The target is a PatA-like N-terminal domain-containing protein from Deferribacter.

Target sequence: MVRKVEHYWKSRSYIYLLRDGEKILNATGNVISRIGDIAVRKGYITENQLRKALEIQQKAPFIRLGEILVEQGFINERQLEEIINEQIKEALQLIDNWEYCNYEEKIL

Starting nanobody sequence: DVQLQASGGGSVQAGGSLRLSCVASQNISSNAIMGWYRQVPGSQRERVALIYGSFTIYAGSVEGRFTISRDNAKNSIYLQMNNLKPEDSAVYYCRASTGRAYWGQGTQVTVSS

Structure prediction before any mutation:
């Protein structure tokens, strides 16, 4: 399986998909809902729990927010996977809404 | 330039099934977001289903009844439509996007009461 990063962009909006063969591992970008915001929206965590997790991340900036949420017991691994999948679905719908966008890819 | 050829439309009674097919003229399978849209005259096209790699997305009105699938070896996607309703009547279009959208010609689906 070959990992690659696919970069979709239009004007100042951008989306990155990290892919391993047919699997999409995650989606990021300036138009993608953040993990913390999705977790609150889904009712998995409260705003206060999100604030605490962000404060922890500020002190340990190399640890991803999703990992902090799981380590703190605010969500479990299955809930994190659901949140990441929602980000991926959101990214795909946004890219599909563009009748035209720029595309680049880089094999890792 | 990619050309998409959709087929499989037809007339069926409510509760019936149809399977739509869309074949691409070139290998675009791994780099394309592909999907089905439908349009009733006087309305905008609406997204019915998307597929990209292992991910599928459905409009709420068809979830549980329609299944999108992909055969990369044949450069094809399919839409299995079960338990069809009169409100599913529309022209169905396939779409591929690799940074630019490509549309197939439509195939008519007509569901009678």
């Amino acid at each position: 399986m070959v990992r690659k990063v696919e970069h979709y962009w239009k004007s100042r909006s951008y989306i990155y998909l990290l892919r391993d063969g047919e699997k999409i591992l995650n989606a990021t970008g300036n138009v993608i809902s953040r993990i913390g915001d999705i977790a609150v929206r889904k009712g998995y965590i409260t705003e206060n729990q999100l604030r605490k997790a962000l404060e922890i991340q500020q002190k340990a900036p190399f640890i991803r927010l999703g990992e902090i949420l799981v380590e703190q017991g605010f969500i479990n691994e299955r809930q994190l996977e659901e949140i990441i999948n929602e980000q991926i679905k959101e990214a795909l719908q946004l890219i599909d809404n563009w009748e035209y966008c720029n595309y680049e890819e880089k094999i890792l | 330039d990619v050309q998409l050829q959709a087929s499989g439309g037809g007339s069926v009674q409510a509760g019936g099934s149809l399977r739509l097919s869309c074949v691409a003229s070139q290998n675009i399978s791994s780099n394309a977001i592909m999907g089905w849209y439908r349009q009733v005259p006087g309305s905008q096209r609406e997204r019915v289903a998307l597929i990209y790699g292992s991910f599928t997305i459905y409009a709420g009105s068809v979830e549980g009844r329609f299944t999108i699938s992909r055969d990369n070896a044949k450069n094809s996607i399919y839409l299995q439509m079960n338990n069809l309703k009169p409100e599913d009547s529309a022209v169905y279009y396939c779409r591929a996007s690799t940074g630019r959208a490509y549309w197939g010609q439509g195939t008519q689906v007509t569901v009678s009461s």

All structures and outcomes described here are computed predictions, not experimental measurements.

What does T56H do to the starting design, whose CDR2 residue Thr56 only grazes the target's Lys89?

The model sees essentially no difference, so the starting design remains the parent, the best so far and the basis for further changes. His56 also just grazes Lys89, while the binder's Ser54 loses its backbone hydrogen bond with target Glu22. Position 56 seems too peripheral to matter much.

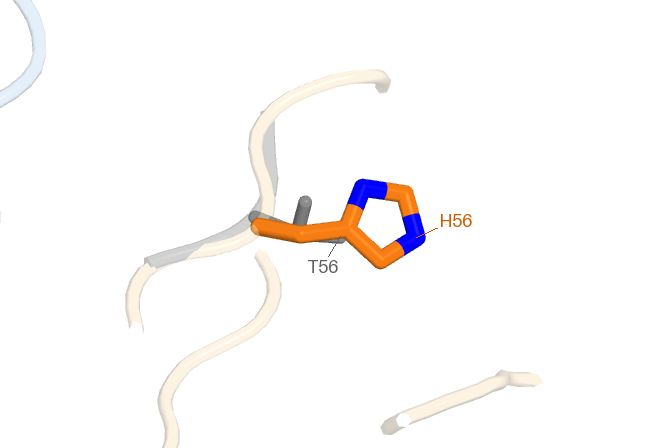
T56H, with the old side chain gray and the new one orange; target residues, blue in other close-ups, are too distant to appear. Here and below, any dashes link polar atoms that lie close in one sampled model; the text follows the consensus of the predictions, so the two can differ.

Binder Ile33 in CDR1 rests against the target's helical residues Leu92 and Ile95, and Ile57 in CDR2 against its Lys89, Leu92 and Gln93. How does I33V+I57A fare?

It is a predicted loss. Val33 touches target Asp96 instead, and Ala57 keeps only Lys89. Although binder Leu50 now reaches Leu92, the shorter side chains probably cover the hydrophobic patch less well. Neither change can be blamed alone.

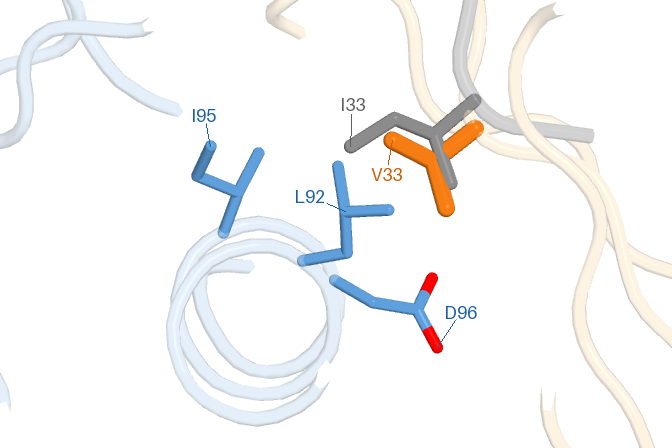
I33V beside target Leu92, Ile95 and Asp96.

What about L50H+G99S, given that the binder's Leu50 in CDR2 lies against target Gln93 and Asp96, and its Gly99 in CDR3 pairs backbones with target Cys101?

This design is less likely to bind, by the model. Both new residues keep those contacts, but the binder's framework Arg47 loses its hydrogen bond to the Gln93 backbone and its packing against Asp96. The histidine ring may disturb this neighbor, though the serine could also contribute.

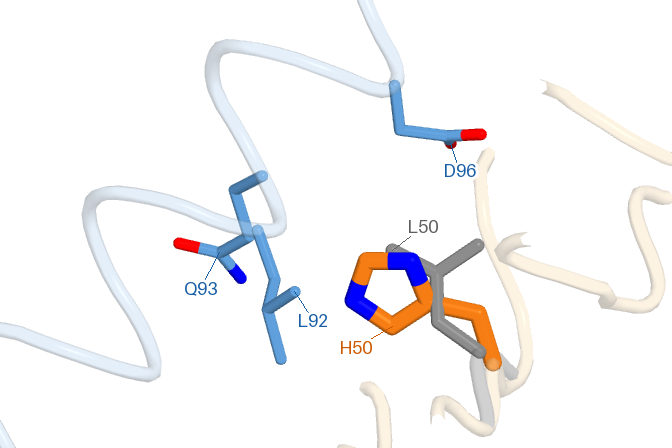
L50H with target Leu92, Gln93 and Asp96.

In CDR1, the Ser30 backbone hydrogen-bonds to target Arg19, and Ile33 covers target Leu92 and Ile95. What follows from S30A+I33Y?

The pair is predicted to destabilize the complex severely. No reliable binding arrangement emerges, so there are no new contacts to interpret. Tyrosine may be too bulky beside the helix, but its effect is not separated from the alanine's.

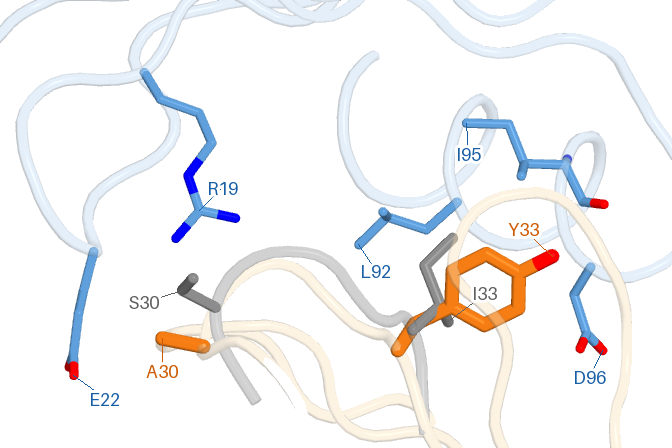
S30A+I33Y near target Arg19, Glu22, Leu92, Ile95 and Asp96.

What happens when L50Y alone replaces the CDR2 leucine that touches target Gln93 and Asp96?

A large predicted loss follows, and the model cannot place the nanobody with confidence. A plausible reason is that a long, rigid aromatic side chain does not fit the space that leucine fills.

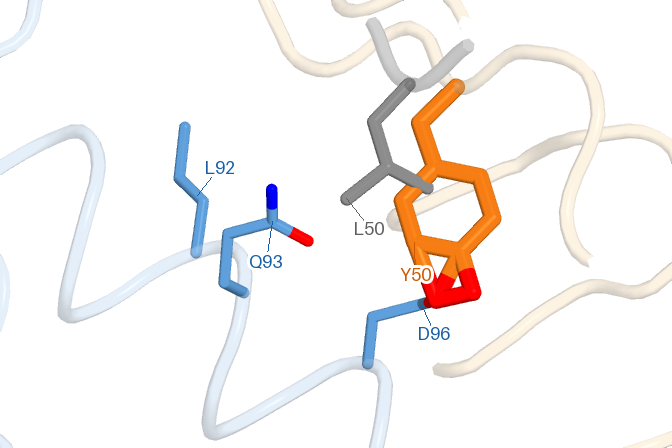
L50Y facing target Leu92, Gln93 and Asp96.

Binder Ile57 spans Lys89, Leu92 and Gln93 on the target helix. How does I57Y compare with the parent?

By the model, it is far less likely to bind. Tyr57 lies against Gln93 and hydrogen-bonds to it, but leaves Lys89 and Leu92, and binder Arg95 loses its salt bridge with target Glu99. The new polar bond apparently cannot replace isoleucine's close nonpolar fit.

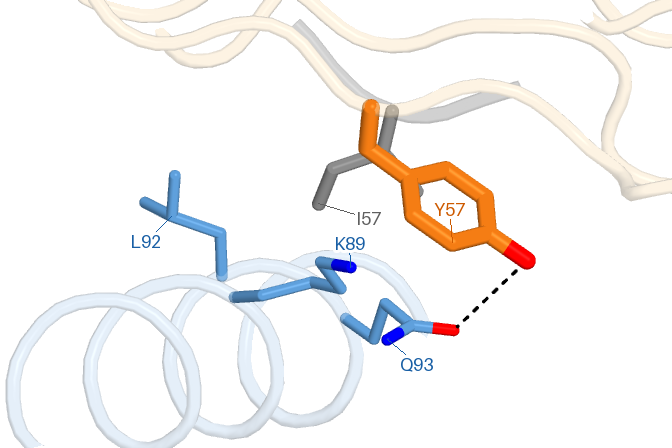
I57Y alongside target Lys89, Leu92 and Gln93.

Ser54 in CDR2 shares a backbone hydrogen bond with Glu22 in a target loop. What is the effect of S54D?

The change is predicted to stabilize the complex, and this design becomes the parent. Asp54 keeps the backbone bond, meets target Lys23 and hydrogen-bonds to the backbone of target Ile24. The binder's framework Arg70 also gains a salt bridge with Glu22. A carboxylate probably suits this spot because it can accept a backbone hydrogen bond beside a positively charged lysine.

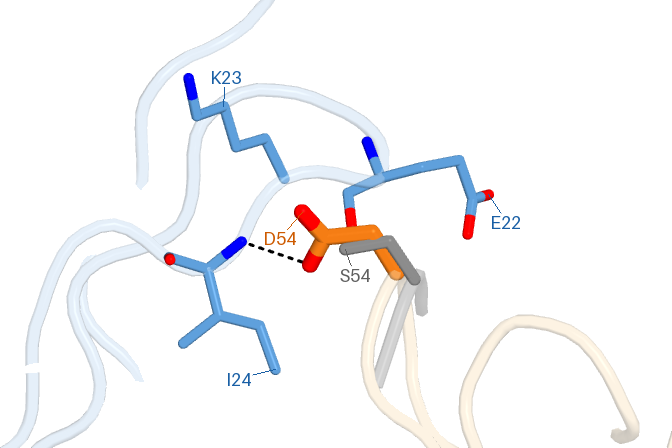
S54D with target Glu22, Lys23 and Ile24.

With Asp54 in place, how does L50K fare, putting a positive charge where binder Leu50 meets target Gln93 and Asp96?

The predicted loss is large, and no trustworthy structure results. Lysine might seem a natural partner for Asp96, but binder Arg47 and Arg95 already pair with it. Another long, charged side chain may crowd them while sacrificing leucine's packing.

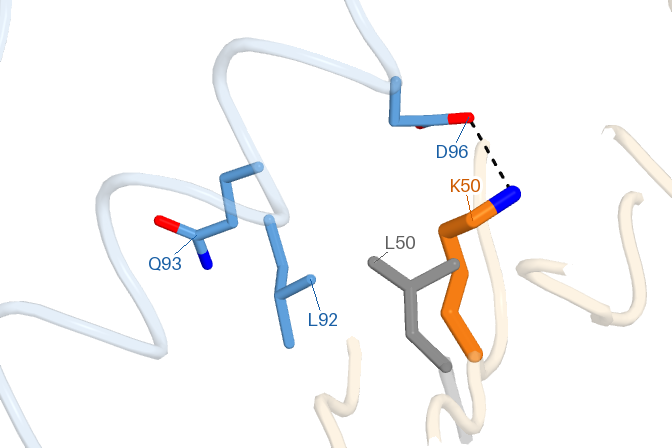
L50K near target Leu92, Gln93 and Asp96.

In CDR2, Tyr52 hydrogen-bonds to target Glu6 and Arg19 and nestles among target Leu17, Arg19, Ile24 and Leu92, while Gly53 skims target Arg19 and Glu22. In CDR3, Arg95 forms a salt bridge with target Asp96 and bonds to the target backbone at Asp96 and Trp98. What does Y52Q+G53F+R95Y do?

It makes the nanobody far less likely to bind, by the model, and leaves its placement uncertain. Removing both hydrophobic packing and a charge pair could explain this, but the individual effects are unknown.

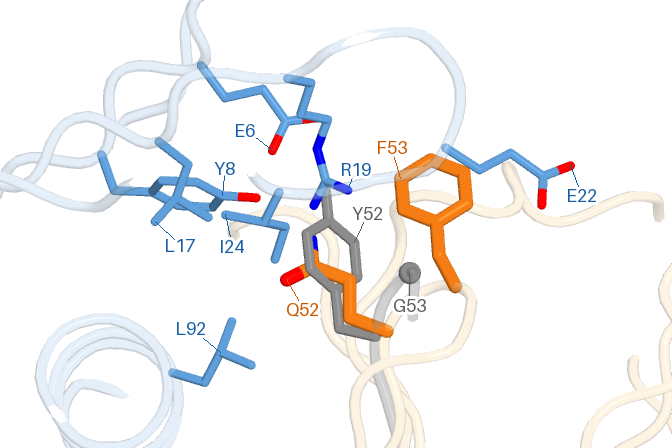
Y52Q+G53F amid target Glu6, Tyr8, Leu17, Arg19, Glu22, Ile24 and Leu92.

Binder Gly99 meets target Cys101 backbone to backbone. What comes of giving it a side chain with G99R?

The prediction is about level, so the parent keeps glycine. Arg99 preserves the backbone bond and leans on target Tyr103, and binder Ser97 gains a hydrogen bond to target Asp96. There seems to be room for arginine, although the added contacts bring no clear benefit.

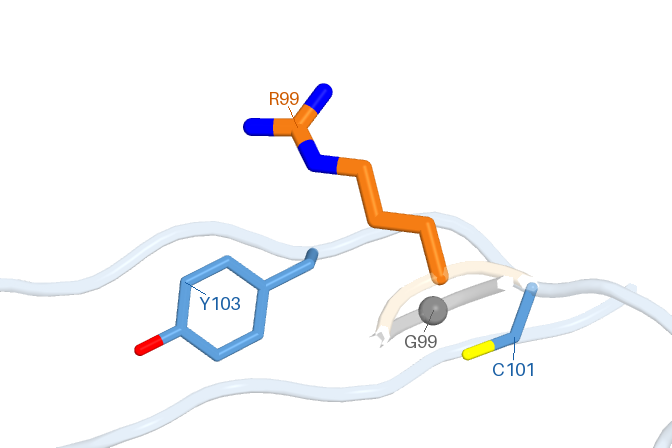
G99R beside target Cys101 and Tyr103.

Binder Tyr52 sits among target Leu17, Ile24 and Leu92 and bonds to target Glu6 and Arg19, while binder Gly53 barely reaches Arg19 and Glu22. How does Y52W+G53S turn out?

It is predicted to destabilize the complex greatly. Trp52 keeps the hydrophobic partners and adds target Tyr8, Ile88, Ala91 and Ile95, but lacks tyrosine's hydrogen bonds. Ser53 touches Ile24 and bonds to the Glu22 backbone, which binder Asp54 releases, and CDR1 contacts shift. The larger ring may displace the loop, though serine could share responsibility. More contact need not mean a better fit.

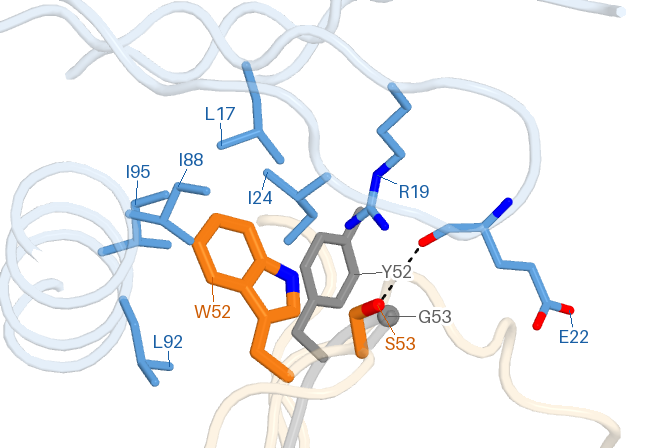
Y52W+G53S with target Leu17, Arg19, Glu22, Ile24, Ile88, Leu92 and Ile95.

What if G53L alone replaces the CDR2 glycine that brushes target Arg19 and Glu22?

Neither a gain nor a loss is predicted, and the parent stays. Leu53 settles against target Arg19, Glu22 and Ile24, but binder Tyr52 stops packing against Arg19, and Glu22 loses its backbone bond with binder Asp54 and its salt bridge with binder Arg70. These effects seem to cancel.

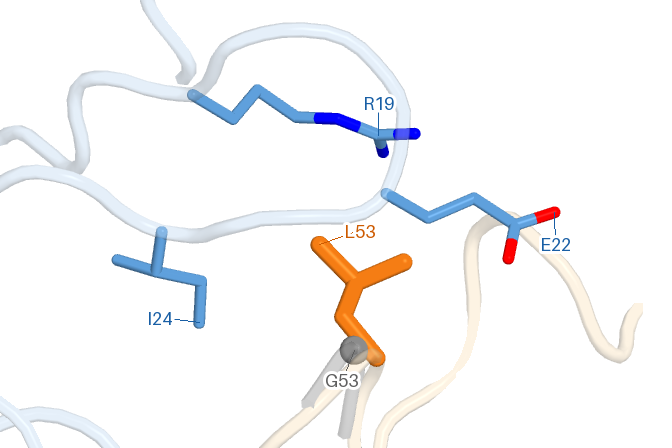
G53L against target Arg19, Glu22 and Ile24.

Along the helix, binder Leu50 contacts target Gln93 and Asp96, and binder Ile57 contacts target Lys89, Leu92 and Gln93. Where does L50F+I57V lead?

It leads to a large predicted loss. Phe50 adds contact with Leu92 as Val57 gives it up, and binder Asp54 loses its bond to target Ile24. These modest shifts hardly explain the size of the loss, but it fits the idea that position 50 tolerates rings poorly and position 57 prefers isoleucine.

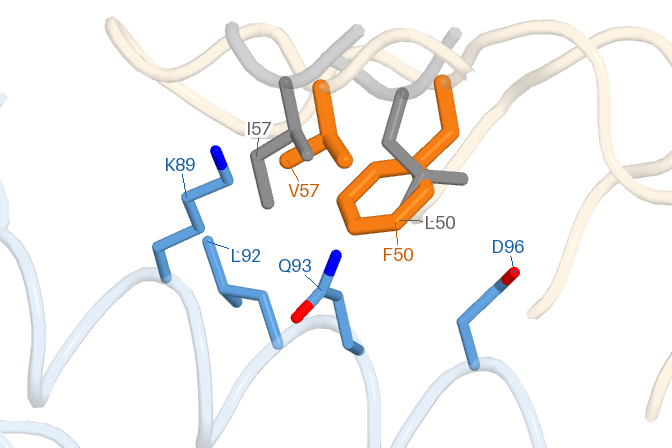
L50F+I57V along target Lys89, Leu92, Gln93 and Asp96.

How does Y52L fare, replacing the CDR2 tyrosine that bonds to target Glu6 and Arg19 and lies against target Leu17, Arg19, Ile24 and Leu92?

The design is about as likely to bind as the parent, by the model, and is not kept. Leu52 retains only Ile24 and Leu92. Binder Asp54 loses its bond to Ile24 and binder Arg70 its salt bridge, while CDR1's Ser30 and Asn31 gain hydrogen bonds to target Lys4 and Tyr8, respectively. Hydrophobic contact may be what matters most here, or CDR1 may compensate.

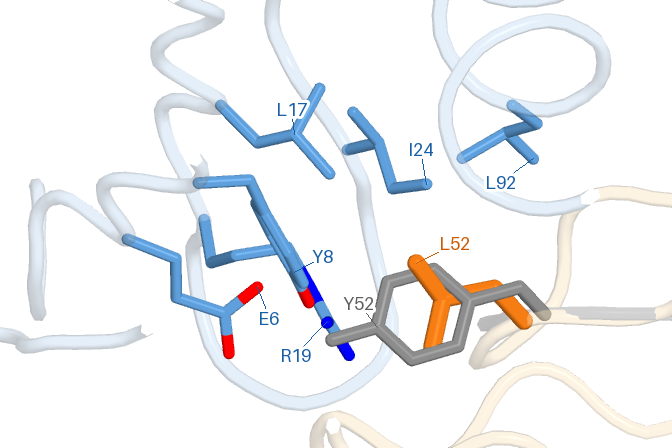
Y52L among target Glu6, Tyr8, Leu17, Arg19, Ile24 and Leu92.

Ser30 in CDR1 bonds through its backbone to target Arg19, and Thr98 in CDR3 scarcely reaches target Tyr103. What results from S30T+T98H?

The result is a predicted gain, and both changes join Asp54 in the parent. Thr30 only brushes Arg19, whereas His98 now rests against Tyr103. Contact between those rings is the likelier source of the gain, though neither change is tested alone.

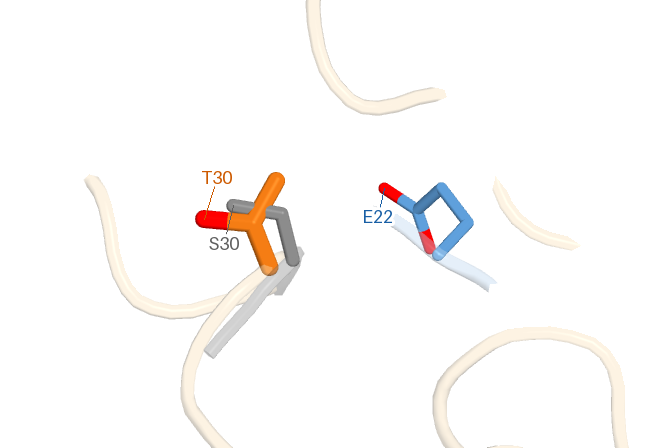
S30T near target Glu22.

In CDR3, Ser97 lightly touches target Ile95, Asp96 and Trp98, Gly99 pairs backbones with target Cys101, and Ala101 does so with target Glu99 while also lying against it. What does S97K+G99R+A101P do?

Together these changes are predicted to stabilize the complex, and they are kept. Lys97 hydrogen-bonds to the backbones of Ile95 and Trp98 and lies along Asp96. Arg99 keeps the Cys101 bond, rests on target Tyr103 and bonds to its backbone. Pro101, lacking an amide hydrogen, loses the Glu99 bond, and some contacts with target Gln93 and Lys23 also go. The longer side chains probably help by reaching backbone carbonyls. G99R alone was neutral in an earlier parent, so the gain appears to need other changes.

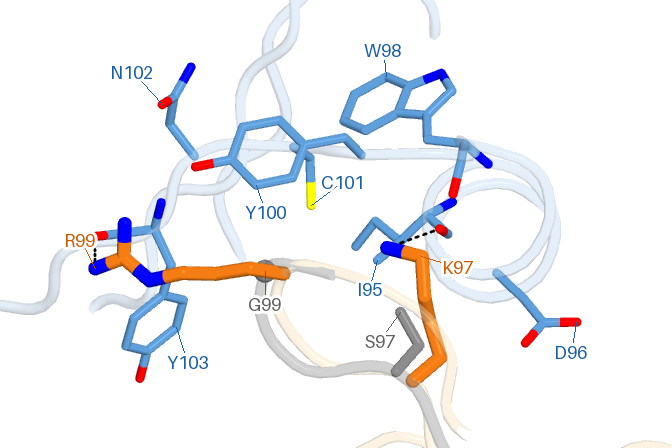
S97K+G99R with target Ile95, Asp96, Trp98, Cys101, Tyr103 and their neighbors.

The best design overall carries S30T+S54D+S97K+T98H+G99R+A101P. By the model, it is far more likely to bind than the starting nanobody, and its interface is predicted with confidence.

Final sequence: DVQLQASGGGSVQAGGSLRLSCVASQNISTNAIMGWYRQVPGSQRERVALIYGDFTIYAGSVEGRFTISRDNAKNSIYLQMNNLKPEDSAVYYCRAKHRRPYWGQGTQVTVSS

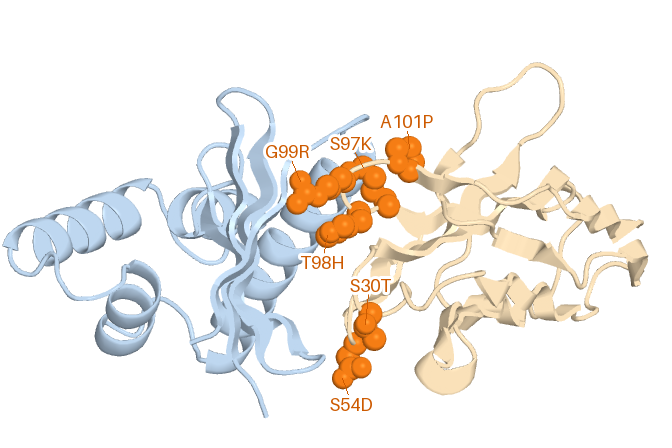
The final complex, with the target pale blue, the binder pale orange and the changed side chains as orange spheres.

The predictions favor a binder that meets the target helix around Leu92 with medium-sized, branched hydrophobic side chains: Ile33, Leu50 and Ile57. The binder's aromatic Phe55 extends that surface, and its Tyr37, Arg47 and Arg95 surround target Asp96 with hydrogen bonds and positive charge, though none of these is tested alone. Binder position 52 accepts tyrosine or leucine against target Ile24 and Leu92.

Around this core, the model favors aspartate at binder position 54, beside target residues 22 to 24, and a CDR3 combining the long hydrogen-bond donors Lys97 and Arg99 with His98 against target Tyr103. Binder Thr30 and Pro101 accompany predicted gains without evidence that they cause them.

The predictions argue against rings or lysine at binder position 50 and tyrosine at 57. With less certainty, because the changes come in groups, they also discourage shrinking Ile33 or Ile57, placing tyrosine at 33, placing tryptophan or glutamine at 52, and giving up Arg95.